Designing a minibinder against YciE

How can a small protein hold on to a helical surface where greasy side chains lie among charged and polar ones? It must cover the hydrophobic groups without burying polar groups unpartnered. Our target, the ferritin-like metal-binding protein YciE from Rugamonas, poses this problem to a three-helix binder. Every structure and change in binding here comes from a prediction model, with no laboratory measurement.

Target sequence: MNASTITALLAELHHADHIIKAMLNAMTLQQKAKVHEQLESAGVSPGDMTRANERHAAIEAASACSKPSMINVAAIRQHASDIGAHAARLEILLLTIFDRLEEIDPKDRGTRAAVDAVECFTSCALRNGVLMREAAIQVEALVLKGHVA

Starting binder: SDEAFEKIKELHEKLIKKLDKIEEKFAKKAEKDDEGSGSSAKKILEILALLKIFVNLQFDVAEDLHNIGASSDKMDSIAVSMEEALEALKKVD

Folding the sequences together gives this model.
């Protein structure tokens, strides 16, 4: 059940609670006693007539669940942090590739164009790693801003 | 947006295809260059294998960023960087 549905159900339950209280406040003691007797004779176990304790406990429990924004924020922050860490590990792989390129004889004409191309690729890819880390940081910041506001 | 990520998917495919072509070229050179010393062509083949692993993992990161809602501006910047990397590889005949 998603948070939007829970929020809507809580709102309707609050409205129902207010309506029930208004009706009870308008009833005489005789009317309240008669309703209680009718519920008992029908085999209904009313508790305190309208099950107010059970209703309020359910409202409190659902209200605690409907504060999922802290949990969702933490999960999104963890995913963004994991993405940032993954991008950092990819940077290490690129540096390993640079080290392996340095082992190739610089005077070998058959490989020179490929070495130059791979060096250029790895330089572009390092910049891409920075962009990916920045993107993850931006998502985390937006989620935190939406939560605080 | 989805448009930026669709471009990233296309660039990923093109990068893998280009790396496969370069691998094929140097596999042929490694067969001809086997007269005793460690071949530079064989060393390039090892590097190309690492690059393919990198390109695939980089795409996984881009997909994860897309799925958590990275902005279209950031995803566009990533695509531009990938295109520049592809252009670098195209300098190999």
């Amino acid at each position: 059940m998603n948070a939007s549905t829970i929020t809507a159900l809580l709102a309707e339950l609050h409205h129902a609670d207010h309506i029930i209280k208004a009706m009870l406040n308008a009833m005489t003691l005789q009317q309240k006693a008669k309703v209680h007797e009718q519920l008992e004779s029908a085999g209904v176990s009313p508790g305190d007539m309208t099950r107010a304790n059970e209703r309020h406990a359910a409202i409190e429990a659902a209200s605690a669940c409907s504060k999922p924004s802290m949990i969702n924020v933490a999960a999104i922050r963890q995913h963004a942090s994991d993405i940032g860490a993954h991008a950092a590990r990819l940077e290490i792989l690129l540096l390993t590739i640079f080290d392996r390129l340095e082992e190739i004889d610089p005077k070998d004409r058959g490989t020179r164009a490929a070495v130059d191309a791979v060096e250029c690729f790895t330089s572009c890819a390092l910049r891409n790693g920075v962009l990916m880390r920045e993107a993850a940081i931006q998502v985390e910041a937006l989620v935190l801003k939406g939560h605080v506001a | 947006s989805d448009e930026a990520f669709e471009k990233i998917k296309e660039l990923h495919e093109k990068l893998i295809k280009k790396l496969d072509k370069i691998e094929e070229k140097f596999a042929k050179k490694a067969e001809k260059d086997d007269e005793g010393s460690g071949s530079s062509a064989k060393k390039i083949l090892e590097i190309l294998a690492l690059l393919k692993i990198f390109v695939n993992l980089q795409f996984d990161v881009a997909e994860d960023l897309h799925n958590i809602g990275a902005s279209s501006d950031k995803m566009d910047s990533i695509a531009v960087s990938m295109e520049e990397a592809l252009e670098a590889l195209k300098k190999v005949d």

Each design is built on, and compared with, the current lead, initially the starting binder. Residues belong to the binder unless assigned to the target.

Problem: Ala85, in helix 3, touches target Phe121. What does Ala85→Gln do?

Solution: It is predicted to stabilize the complex and becomes the current lead. Gln keeps the ring contact and reaches target Ala125, so its longer chain probably fills space that Ala leaves empty.

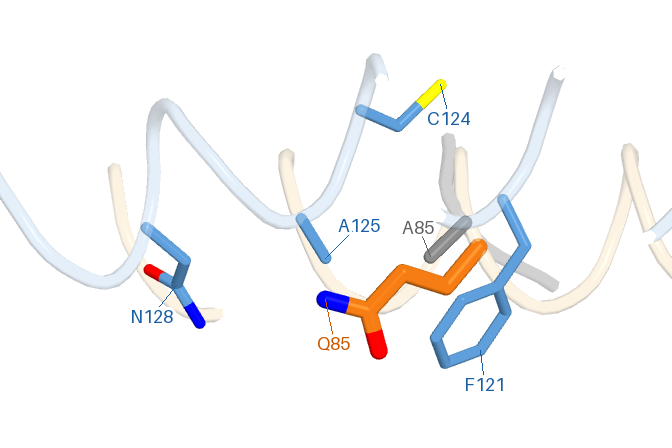
Ala85→Gln near target Phe121 and Ala125, with the old side chain gray, the new orange and target residues blue. Here and below, any dashes link polar atoms that lie close in one sampled model; only those that persist from model to model count as bonds in the text.

Problem: Gln58, in helix 2, hydrogen-bonds to target Asn128. How does Gln58→Glu fare?

Solution: Predicted binding is about the same, so the lead stays. Glu keeps the bond, plausibly because either side chain can accept one.

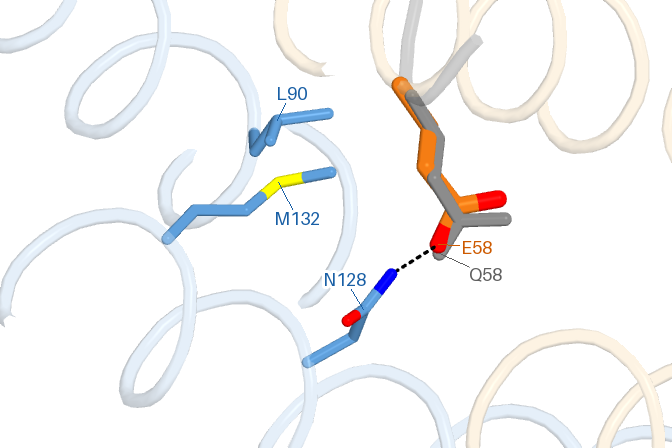
Gln58→Glu near target Asn128 and Met132.

Problem: Val92, at the end of helix 3, meets target Ala114. What about Val92→Ile?

Solution: The mutation is predicted to be harmless, but is not kept. Ile also reaches target Ala117, apparently adding little at this edge.

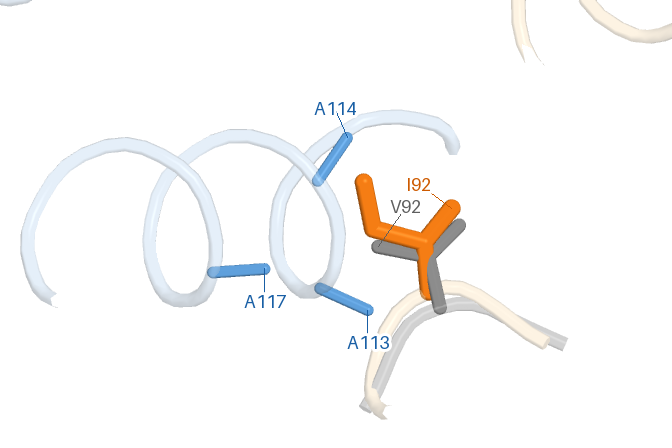
Val92→Ile near target Ala114 and Ala117.

Problem: Met82, in helix 3, only grazes target Asn128. What follows from Met82→Lys?

Solution: The model sees no real change, and the lead stands. Lys is equally marginal, which probably explains why its charge is tolerated.

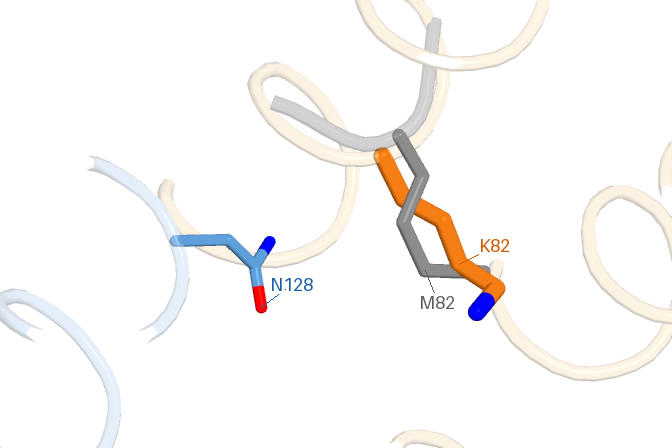
Met82→Lys near target Asn128.

Problem: In helix 2, Leu57 touches target Leu90, while Ile68 lies against target His79, Ala80, Ile83 and Val139. How does Leu57→Ala/Ile68→Met fare?

Solution: This design is expected to be a stronger binder and becomes the current lead, carrying Gln85 forward too. Both positions keep their partners, and distant Lys29 trades a hydrogen bond for a salt bridge to target Asp108. Flexible Met may fit its hydrophobic surroundings better, but neither mutation can be credited separately.

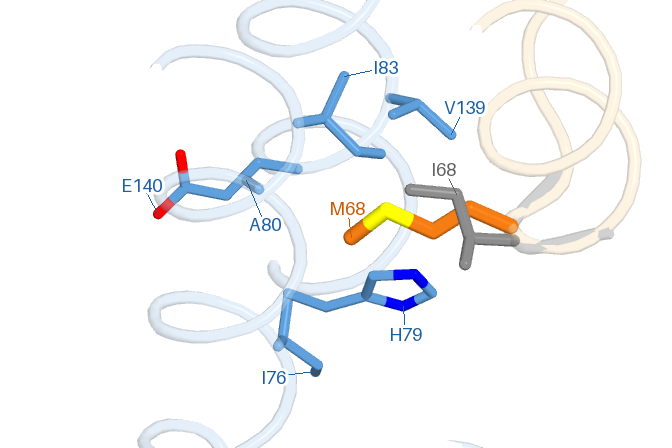
Ile68→Met near target His79, Ala80, Ile83 and Val139, with the old binder laid onto the new pose.

Problem: Asp64, in helix 2, rests against target Ile83. What does Asp64→His do?

Solution: It is predicted to diminish binding and is dropped. His adds a hydrogen bond to target His79 and touches target Asp82, but the Lys29 salt bridge disappears, as does the bond from Ser71 to target Gln138. A bulkier residue without the negative charge may shift how the binder sits.

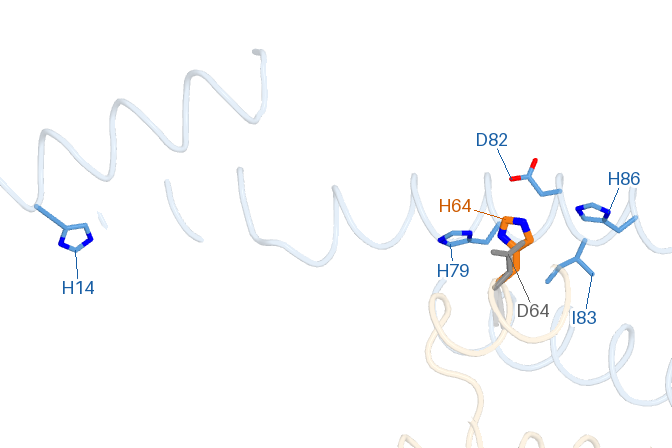
Asp64→His near target His79, Asp82 and Ile83.

Problem: Asp64 and Val92 touch target Ile83 and Ala114, respectively. What happens with Asp64→His/Val92→Ile?

Solution: By the model, this design is less likely to bind, and the lead stays. Each residue gains the partners it gained alone, and the salt bridge is again lost. The separate results point to His64 as the cause.

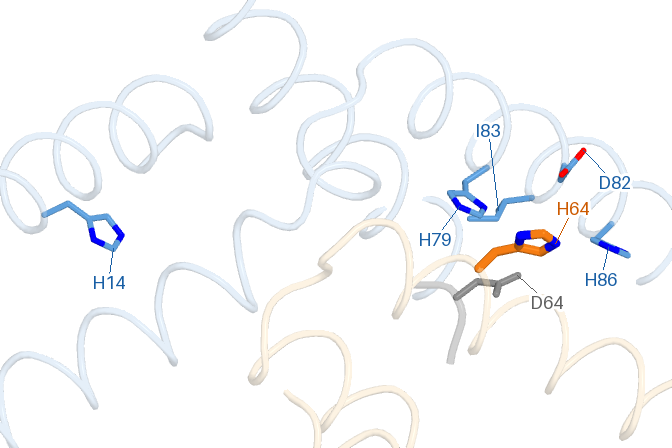
Asp64→His near target His79, Ile83 and His86.

Problem: Phe26, in helix 1, covers target Thr111 and Ala114, and Ile78, in helix 3, touches target Met132. What about Phe26→Leu/Ile78→Leu?

Solution: The pair is predicted to destabilize the complex and is discarded. Leu26 retains only target Ala114, while Leu78 switches to target Leu131. Shape may matter even among hydrophobic residues, though either mutation could be responsible.

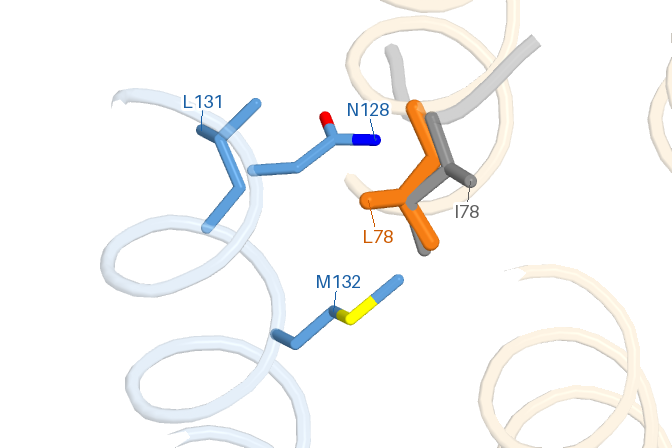
Ile78→Leu near target Leu131 and Met132.

Problem: Ile44, in helix 2, contacts target Ile104. How does Ile44→Leu fare?

Solution: Predicted binding holds steady, as does the lead. Leu makes the same contact, suggesting that either isomer serves.

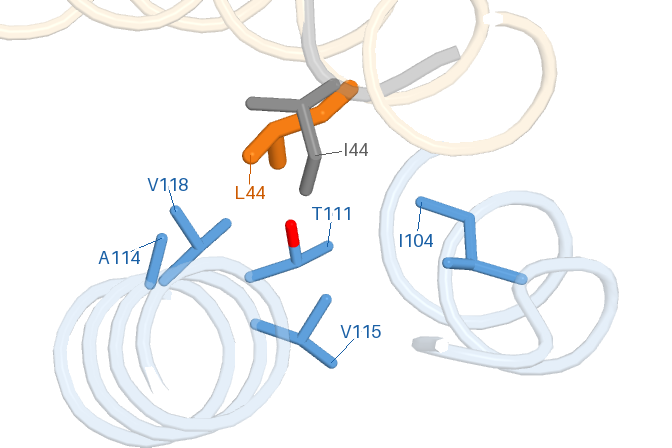
Ile44→Leu near target Ile104 and Thr111.

Problem: Leu51, midway along helix 2, nestles among target Ile97, Val118 and Phe121, and Asp64 touches target Ile83. What does Leu51→Met/Asp64→His do?

Solution: A weaker binder is expected, so neither mutation is kept. Met loses target Ile97, and His again bonds to target His79. Since His64 is unfavorable alone, the effect of Met is uncertain.

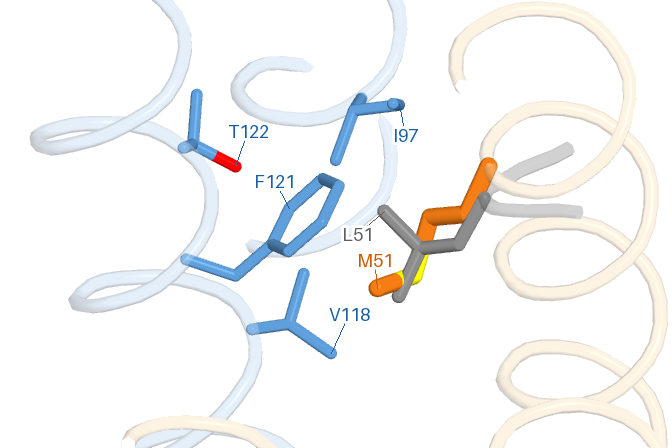
Leu51→Met near target Ile97, Val118 and Phe121.

Problem: Ser40, in helix 2, skims target Ile104, Asp105 and Thr111. Ser81, in helix 3, touches target Asn128 and hydrogen-bonds to the backbone of target Cys124. What follows from Ser40→Gln/Ser81→Thr?

Solution: The pair is predicted to be neutral and is set aside. Gln bonds to the target backbone at Asp105 and Lys107, while Thr loses Ser's backbone bond. Gains and losses may cancel, or these bonds may be worth little.

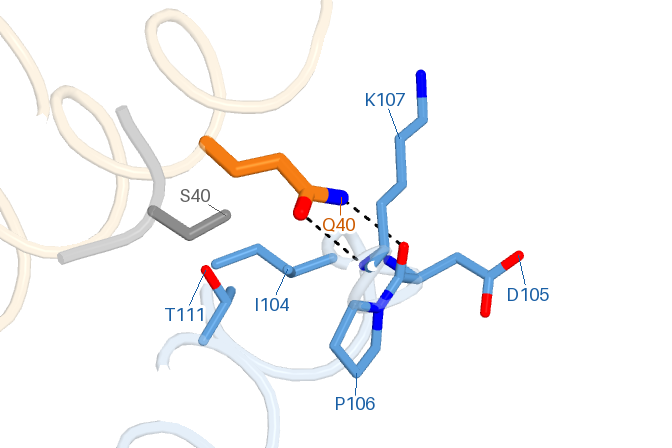
Ser40→Gln near target Asp105, Pro106 and Lys107.

Problem: Leu51 meets target Ile97, Val118 and Phe121, and Ile78 meets target Met132. How does Leu51→Tyr/Ile78→Pro fare?

Solution: It is predicted to destabilize the complex severely and is rejected. The old contacts persist, and Tyr even adds hydrogen bonds to target Thr122 and the Val118 backbone. Pro, lacking a backbone NH, probably strains helix 3, and Tyr may crowd its pocket, but their shares are unknown.

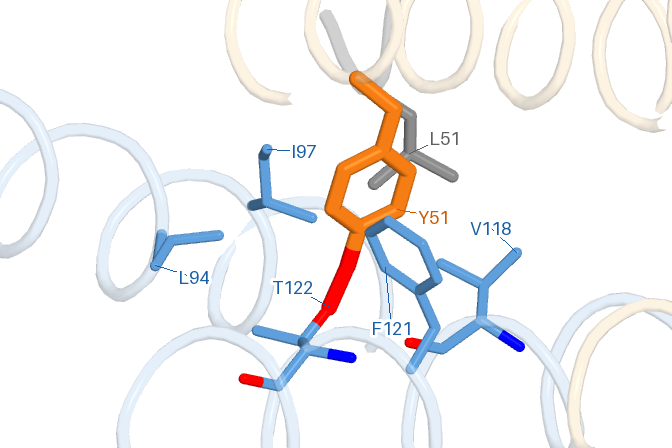
Leu51→Tyr near target Ile97, Val118, Phe121 and Thr122.

Problem: Leu15, in helix 1, brushes target Phe121, and Asp64 lies against target Ile83. What about Leu15→Arg/Asp64→Asn?

Solution: The pair is predicted to be harmful, leaving the lead in place. Arg finds no lasting partner, Asn keeps Asp's contact, and the Lys29 salt bridge goes. Because Asn is close to Asp in size, the lost charge may matter, although Arg could also be responsible.

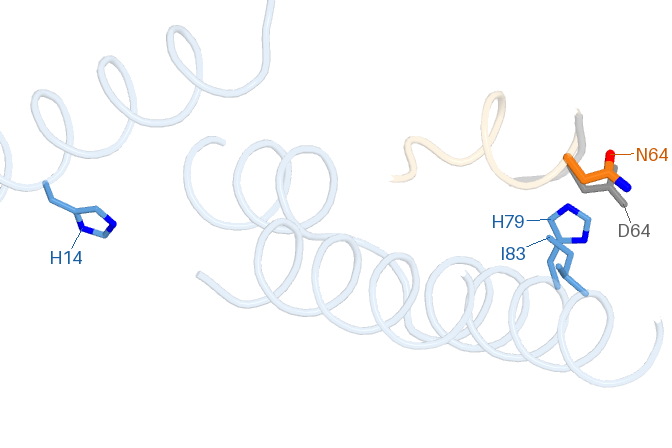
Asp64→Asn near target His79 and Ile83.

Problem: Lys74, in helix 3, forms a salt bridge with target Glu134 and touches target Ala135 and Gln138. Ser81 bonds to the target's Cys124 backbone. What does Lys74→Asn/Ser81→Thr do?

Solution: The design is about as likely to bind, by the model, and is not adopted. Both old bonds give way to hydrogen bonds, from Asn to target Gln138 and from Thr to target Asn128, which may compensate.

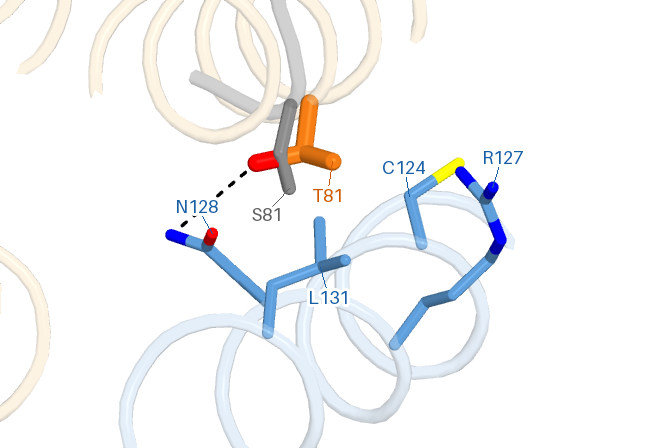
Ser81→Thr near target Cys124 and Asn128.

Problem: Phe26 covers target Thr111 and Ala114, while Phe54, in helix 2, sits among target Leu90, Leu94, Phe121 and Ala125. What happens with Phe26→Gln/Phe54→Tyr?

Solution: Neither gain nor loss is predicted, so the lead remains. Gln hydrogen-bonds to target Thr111. Tyr keeps the ring's contacts, adds target Leu93 and bonds to the target's Ala125 backbone, which probably offsets the cost of burying a hydroxyl.

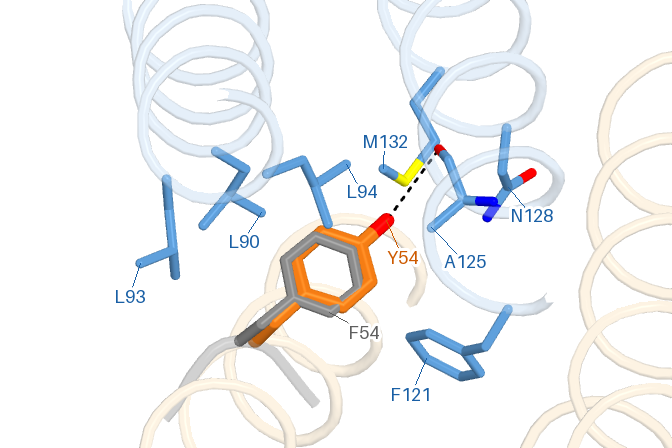
Phe54→Tyr near target Leu90, Leu94, Phe121 and Ala125.

Problem: In helix 2, Ile53 lightly touches target Leu93 and Asp64 meets target Ile83. How does Ile53→Glu/Asp64→Lys fare?

Solution: These mutations are predicted to diminish binding and are dropped. Local contacts are unchanged and do not explain it, though the Lys29 salt bridge vanishes again. Losing Asp64's charge is a plausible cause, but Glu53 may contribute.

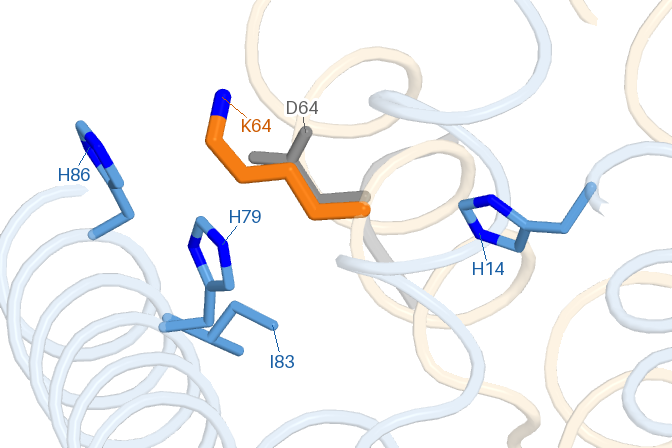
Asp64→Lys near target His79, Ile83 and His86.

Problem: Gly36, early in helix 2, has fleeting contact with target Lys107. What does Gly36→Gln do?

Solution: It is predicted to be harmless and is not kept. Gln makes no persistent contact, so it probably faces solvent.

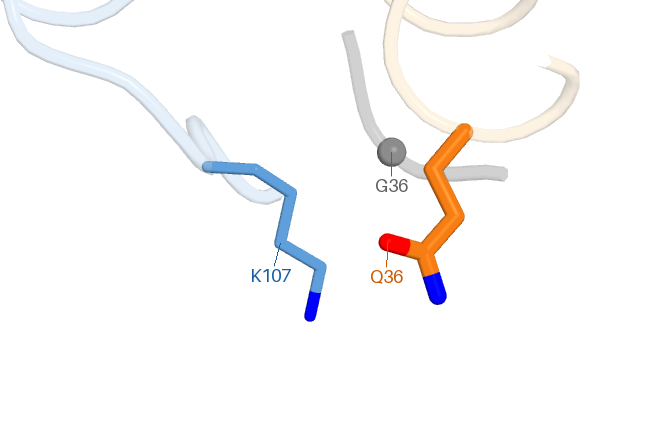
Gly36→Gln near target Lys107.

The best design overall is Leu57→Ala/Ile68→Met/Ala85→Gln, expected to be a stronger binder than the start, with a confidently predicted interface.

Final binder: SDEAFEKIKELHEKLIKKLDKIEEKFAKKAEKDDEGSGSSAKKILEILALLKIFVNAQFDVAEDLHNMGASSDKMDSIAVSMEEQLEALKKVD

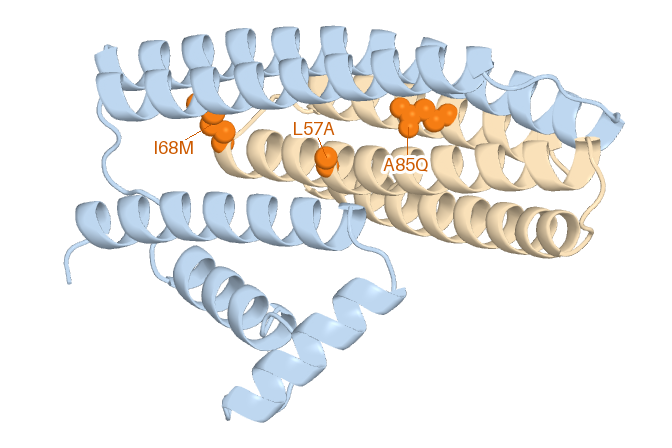
The final complex, with the target pale blue, the binder pale orange and the mutated side chains as orange spheres.

What does this target want? The predictions favor a hydrophobic stripe along helix 2: Leu51 and an aromatic ring at 54 around target Phe121, then Leu65 and Met68 near target Ile83, with Met68 supported only together with Ala57. From helix 3, they favor Gln85 reaching across target Phe121 and Ala125, and Ile78 against target Met132. Polar partners line the margins, including Gln or Glu at 58 for target Asn128 and Glu84 for target Arg127. Positions 36, 44, 82 and 92 tolerate the substitutions tried.

The predictions argue against replacing Asp64, since every design that does so fares worse, and against combining a bulky residue at 51 with proline inside helix 3. Extra hydrogen bonds alone are no assurance of better predicted binding.